The target is the Holliday junction DNA helicase RuvA C-terminal domain-containing protein from a Hyphomicrobiales bacterium.

Target sequence: MIGFFSVKELGNHIGSGDEKSICSAPGVGAKVAKRIITELKDVYSDQSNNYYDEALTKRNSINSALINLGYSRTEALNLIQKIKSDINDGASIEDLIKEALRRSD

Starting binder: SMRERNREVLEGFAEYFARELGEDSKAYKRAKKILEKVRRGEASEEEIRREIRSIARENTDAAVEFLLEFPKKYFLRNN

All structures and changes in binding described here were computed, not measured.

## Design 1: Arg53 and Phe70

The first design changed the binder's arginine 53 to methionine and phenylalanine 70 to threonine. Arg53, in helix 3, had hydrogen-bonded to the backbone of target Leu69 and Gly70 and rested against Tyr71. Phe70, in a loop, had touched target Asn68.

The predicted effect was negative, and the binder could not be placed reliably. Methionine cannot donate arginine's hydrogen bonds, a plausible cause, though either mutation could have been responsible.

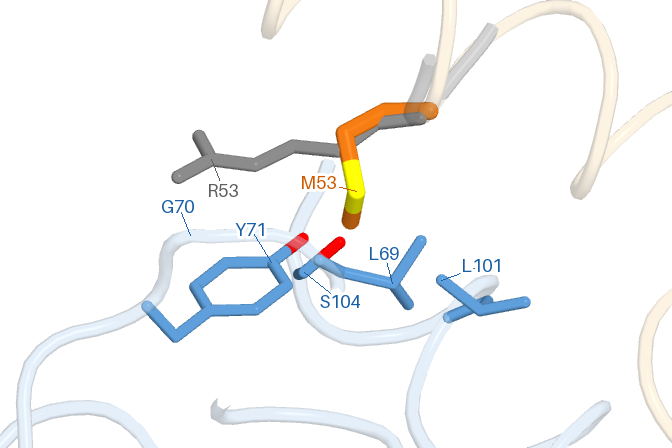
Arginine 53 to methionine, overlaid on the earlier pose, with the old side chain gray, the new one orange and target residues, including Leu69, Gly70 and Tyr71, blue. Dashes in these pictures mark polar contacts in a single prediction; the discussion ignores those that don't recur across predictions.

## Design 2: Arg57

Arginine 57 to lysine altered a helix 3 residue that hydrogen-bonded to target Ser104 and formed a salt bridge with Asp105. The predicted effect was neutral, so the starting binder remained the running best. Lysine bonded to Ser104 but lost the salt bridge, while binder Arg49 gained a hydrogen bond to target Gly70, perhaps compensating.

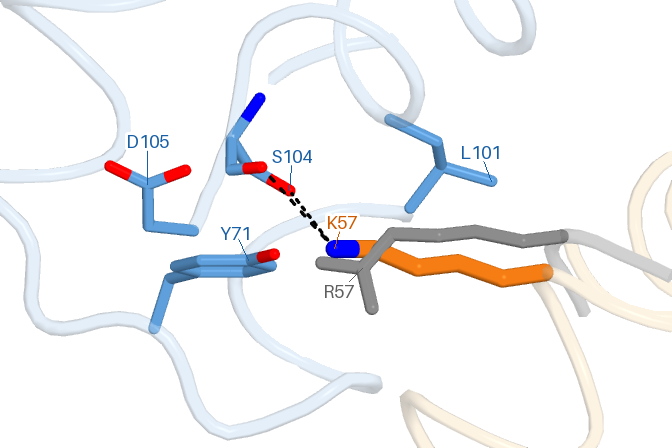
Arginine 57 to lysine, with target Ser104 and Asp105.

## Design 3: Arg53 and Phe70

Arginine 53 to methionine was next paired with phenylalanine 70 to tyrosine, changing the residues that met the target's Leu69–Tyr71 stretch and Asn68. This had a negative predicted effect and left the pose uncertain. Since tyrosine preserved the aromatic ring, suspicion leaned toward the missing arginine.

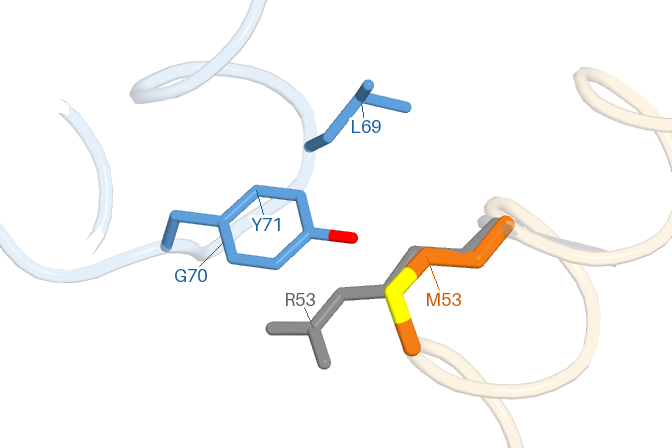
Arginine 53 to methionine, overlaid on the earlier pose beside target Leu69, Gly70 and Tyr71.

## Design 4: Arg53 and Pro71

Here arginine 53 to methionine came with proline 71 to threonine. Pro71, in the binder's helix 5, had sat against target Ser64. The effect on predicted binding was negative, and no dependable complex emerged. Losing either arginine's hydrogen bonds or proline's rigidity might have mattered.

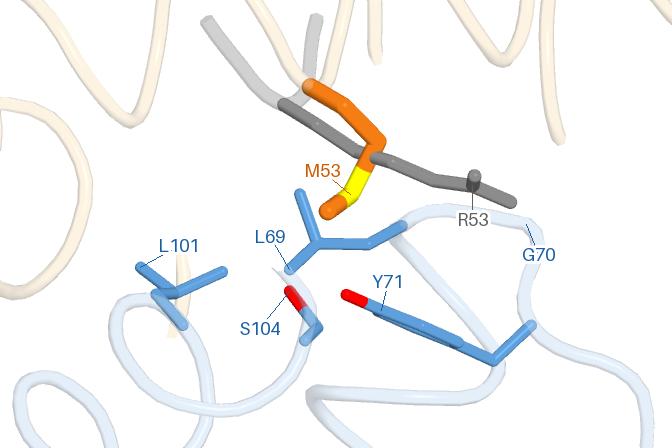
Arginine 53 to methionine, near target Leu69, Gly70 and Tyr71.

## Design 5: Val64

In helix 4, valine 64 to phenylalanine replaced a side chain nestled against target Glu94 and Ile97. The predicted effect was negative. Its new contacts could not be trusted, but the ring may have been too large for the space valine filled.

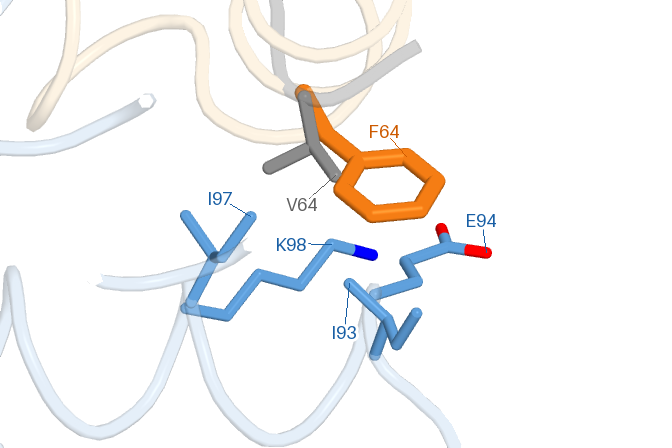
Valine 64 to phenylalanine, with target Ile93, Glu94, Ile97 and Lys98.

## Design 6: Pro71

Proline 71 to leucine changed only the binder residue against target Ser64. Its predicted effect was negative, with no convincing placement on the target. Leucine's extra bulk may have fitted poorly against the target helix.

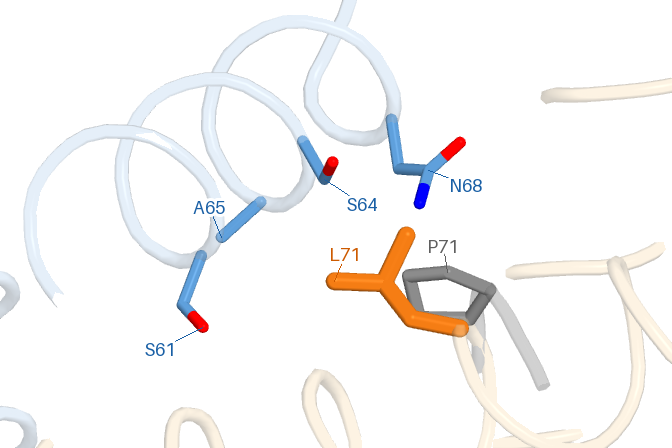
Proline 71 to leucine, overlaid on the earlier pose near target Ser64, Ala65 and Asn68.

## Design 7: Arg49 and Arg53

This design changed arginine 49 to asparagine and arginine 53 to phenylalanine, both in helix 3. Arg49 had leaned on target Gly70, whose backbone also accepted a hydrogen bond from Arg53. Together they had a negative predicted effect, and the pose was unresolved. A phenyl ring cannot supply that bond, although its role was not isolated.

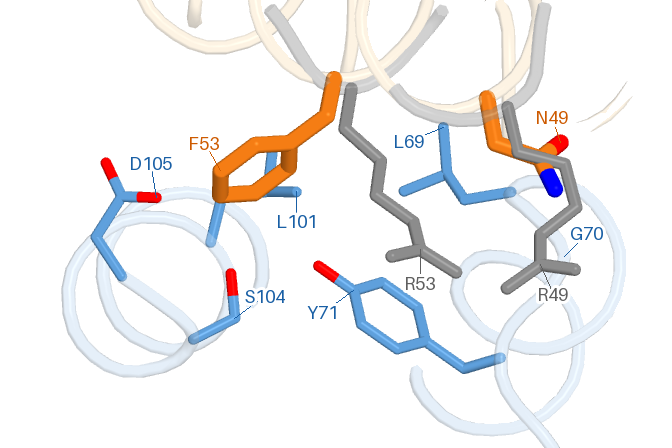
Arginine 49 to asparagine and arginine 53 to phenylalanine, overlaid on the earlier pose by target Leu69, Gly70 and Tyr71.

## Design 8: Arg5 and Arg53

Arginine 5 to valine, at a helix 1 position touching target Ile67, accompanied arginine 53 to leucine, opposite target Leu69–Tyr71. The predicted effect was negative, again without a reliable pose. Every design replacing Arg53 had fared worse, suggesting that its polar tip mattered, but each also carried another mutation.

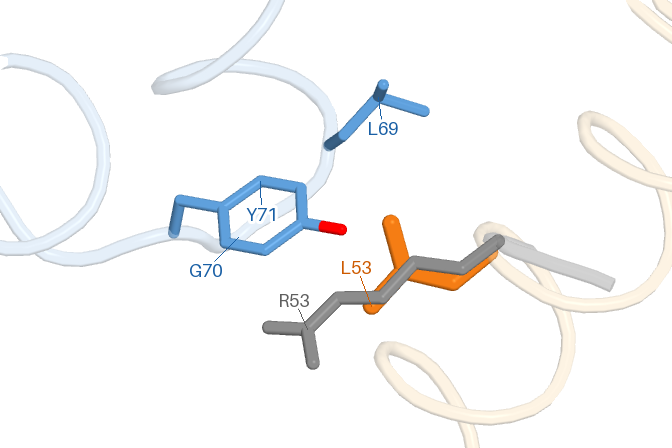
Arginine 53 to leucine, with target Leu69, Gly70 and Tyr71.

## Design 9: Phe70

Phenylalanine 70 to leucine removed the ring lying against target Asn68. Predicted binding was essentially unchanged, and the mutation was not kept. Leucine still touched Asn68, although the binder shifted and its Arg53 lost the hydrogen bond to target Leu69. An aromatic ring seemed dispensable here.

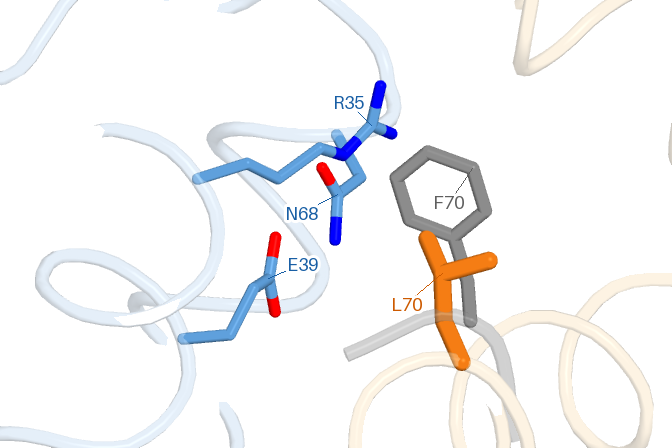
Phenylalanine 70 to leucine, with the old binder overlaid on the new pose near target Arg35, Glu39 and Asn68.

## Design 10: Ala56

Alanine 56 to leucine enlarged a helix 3 residue that only grazed target Leu69. The predicted effect proved negative, and the complex could not be modelled with confidence. A light contact need not mean spare room, and leucine may have crowded the interface.

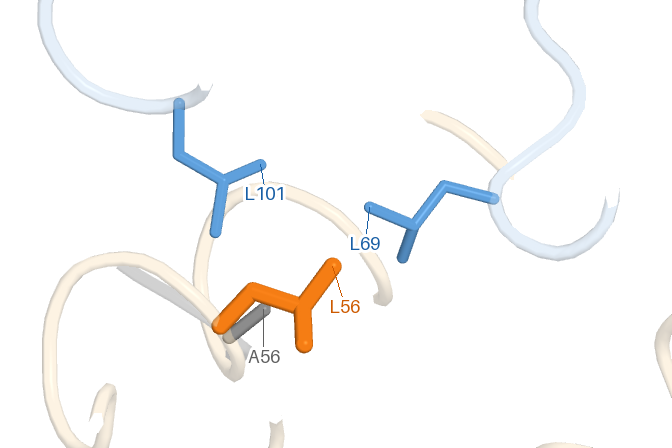
Alanine 56 to leucine, overlaid on the earlier pose by target Leu69 and Leu101.

## Design 11: Pro71

Proline 71 to serine put a small polar residue opposite target Ser64. The predicted effect was neutral, though an uncertain pose left some doubt, and proline stayed. Set beside the leucine result, this hinted that small size mattered more than proline's ring.

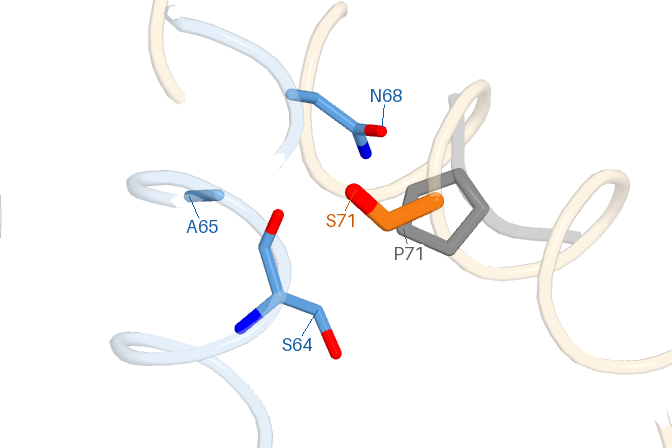
Proline 71 to serine, overlaid on the earlier pose near target Ser64, Ala65 and Asn68.

## Design 12: Arg57 and Asp61

Arginine 57 to lysine was combined with aspartate 61 to glutamate in helix 4. The original residues had formed salt bridges with target Asp105 and Lys98, respectively. There was no appreciable predicted effect, and neither mutation was retained. Glutamate preserved its bridge, while lysine traded Asp105 for contact with target Leu101 and bonded to the Ser104 backbone, apparently an even exchange.

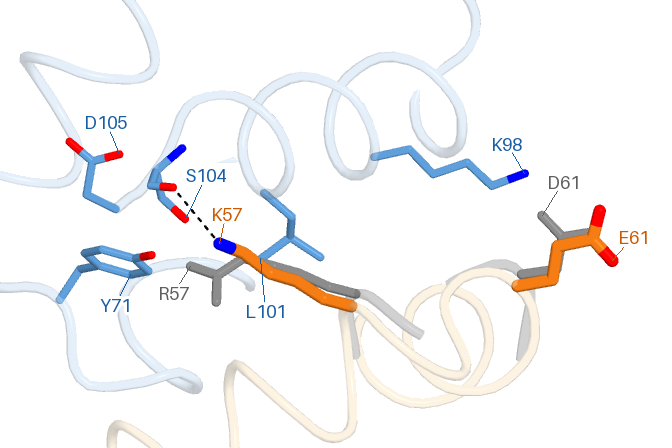
Arginine 57 to lysine and aspartate 61 to glutamate, with target Lys98, Leu101, Ser104 and Asp105.

## Design 13: Arg49 and Phe75

This design changed arginine 49 to glycine and phenylalanine 75 to leucine. Arg49 had touched target Gly70, while Phe75, in helix 5, had no consistent partner on the target.

The predicted effect was positive, and both mutations entered the running best. Gly49 merely brushed target Leu69, as Leu75 did target Leu40, which explained little. However, the binder shifted and its Leu67 gained contact with target Asn68. Smaller side chains may have let it settle better, but neither mutation could be credited alone.

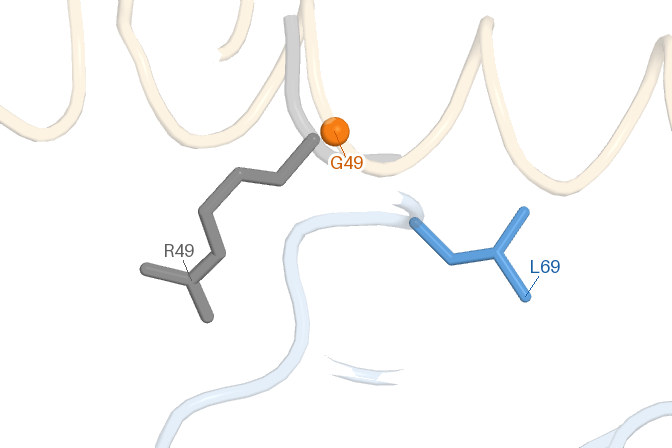
Arginine 49 to glycine, with the old binder overlaid on the new pose beside target Leu69.

## Design 14: Asp61

On the new running best, aspartate 61 to glutamate lengthened the salt-bridge partner of target Lys98. The predicted effect was neutral, so aspartate stayed. Glutamate made no lasting contact, binder Arg57 lost its bridge to target Asp105, and binder Leu68 parted from target Ile97. Those contacts may therefore have contributed little.

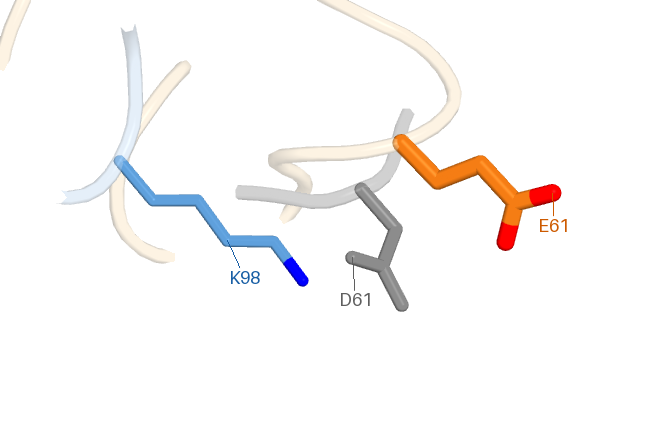
Aspartate 61 to glutamate, with target Lys98.

## Design 15: Thr60

Threonine 60 to isoleucine replaced a helix 4 residue resting on target Lys98. The predicted effect was strongly positive, making this the running best.

Isoleucine reached target Leu101 and Arg102 as well as Lys98. Lysine and arginine have long hydrocarbon stems, so with leucine they probably formed a greasy patch that suited isoleucine better than threonine's hydroxyl.

The pose also shifted. Binder Phe13 met target Leu69, and binder Arg53 pressed against Gly70 and bonded to Leu69 through its backbone instead of its side chain. Binder Arg5 and Val9 lost their packing against target Ile67 and Asn68, respectively.

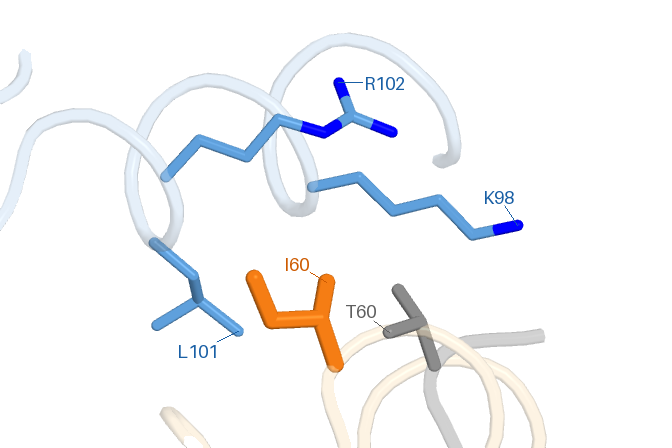
Threonine 60 to isoleucine, with target Lys98, Leu101 and Arg102.

## Design 16: Leu67

Leucine 67 to alanine shortened a helix 4 side chain lying against target Ala65 and Leu69. A strongly negative predicted effect followed, and leucine stayed. Alanine still touched both, and its backbone bonded to target Asn68, but the binder moved. Despite gains elsewhere, its Phe13 and Arg53 lost their newly acquired contacts. Leucine's bulk probably supported that arrangement.

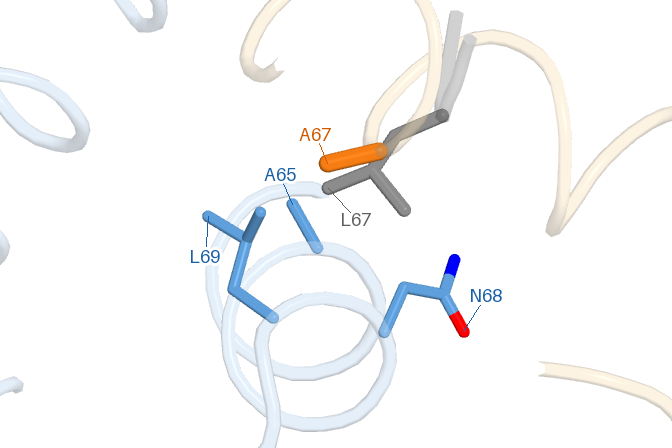
Leucine 67 to alanine, with the old binder overlaid on the new pose near target Ala65, Asn68 and Leu69.

## Design 17: Leu68

Leucine 68 to phenylalanine enlarged a helix 4 residue touching target Glu94. The predicted effect was negligible, leaving the running best unchanged. The ring additionally reached target Ile93 and Ile97, while binder Leu75 moved from target Ser61 to Ala65. There seemed to be room here, but no reward for filling it.

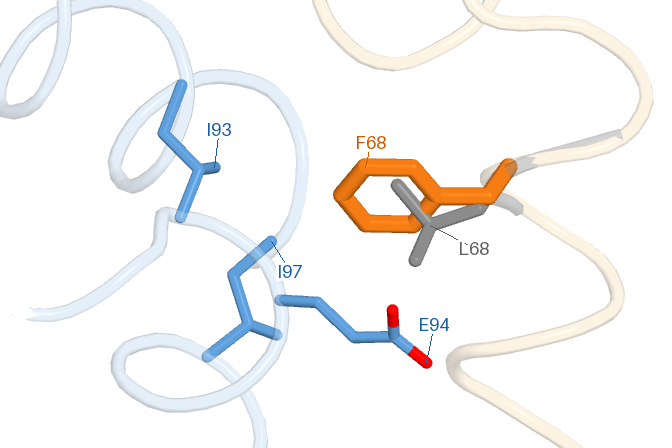
Leucine 68 to phenylalanine, with target Ile93, Glu94 and Ile97.

## Design 18: Val64

Valine 64 to isoleucine added one carbon to a side chain seated among target Glu94, Ile97 and Lys98. The predicted effect was strongly negative. Isoleucine kept those neighbours, but target Arg102 lost its backbone hydrogen bond from binder Arg57 and its contact with binder Ile60. As with phenylalanine, the site may have been too tight for anything larger than valine.

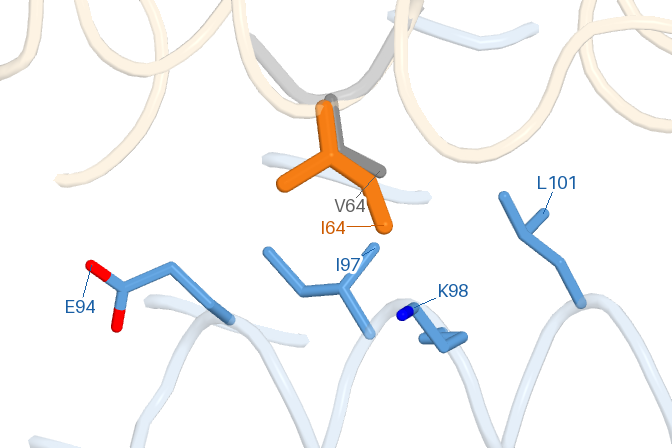
Valine 64 to isoleucine, with the old binder overlaid on the new pose by target Glu94, Ile97 and Lys98.

## The overall best

Design 15 finished best, carrying arginine 49 to glycine, threonine 60 to isoleucine and phenylalanine 75 to leucine. Its predicted binding was far better than the starting binder's, and its interface was modelled with confidence.

Final binder: SMRERNREVLEGFAEYFARELGEDSKAYKRAKKILEKVRRGEASEEEIGREIRSIARENIDAAVEFLLEFPKKYLLRNN

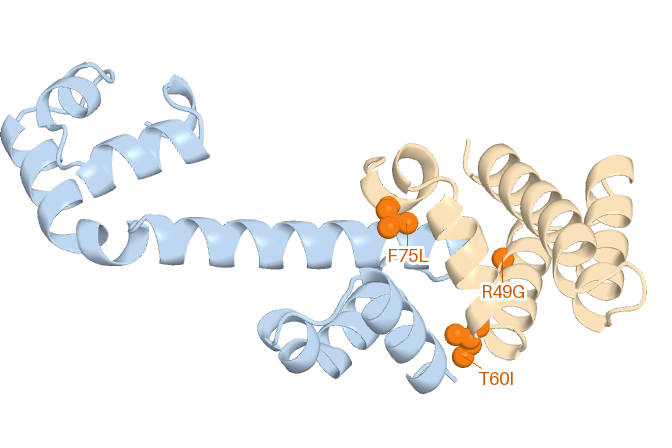
The final complex, with the target pale blue, the binder pale orange and the mutated side chains as orange spheres.

## What this target wants

The predictions favored closely fitted hydrophobic side chains on the binder's helix 4: isoleucine at 60 against target Lys98, Leu101 and Arg102, valine at 64 against target Glu94, Ile97 and Lys98, and leucine at 67 against target Ala65 and Leu69. They also appeared to favor arginine at binder position 53, hydrogen-bonding to the target backbone around Gly70, though it was never mutated alone.

Binder positions 57, 61, 68 and 70 tolerated similar residues without predicted gain, and smaller residues at 49 and 75 helped as a pair. The predictions argued against adding bulk at 56, 64 or 71, trimming 67 to alanine, or making 53 hydrophobic.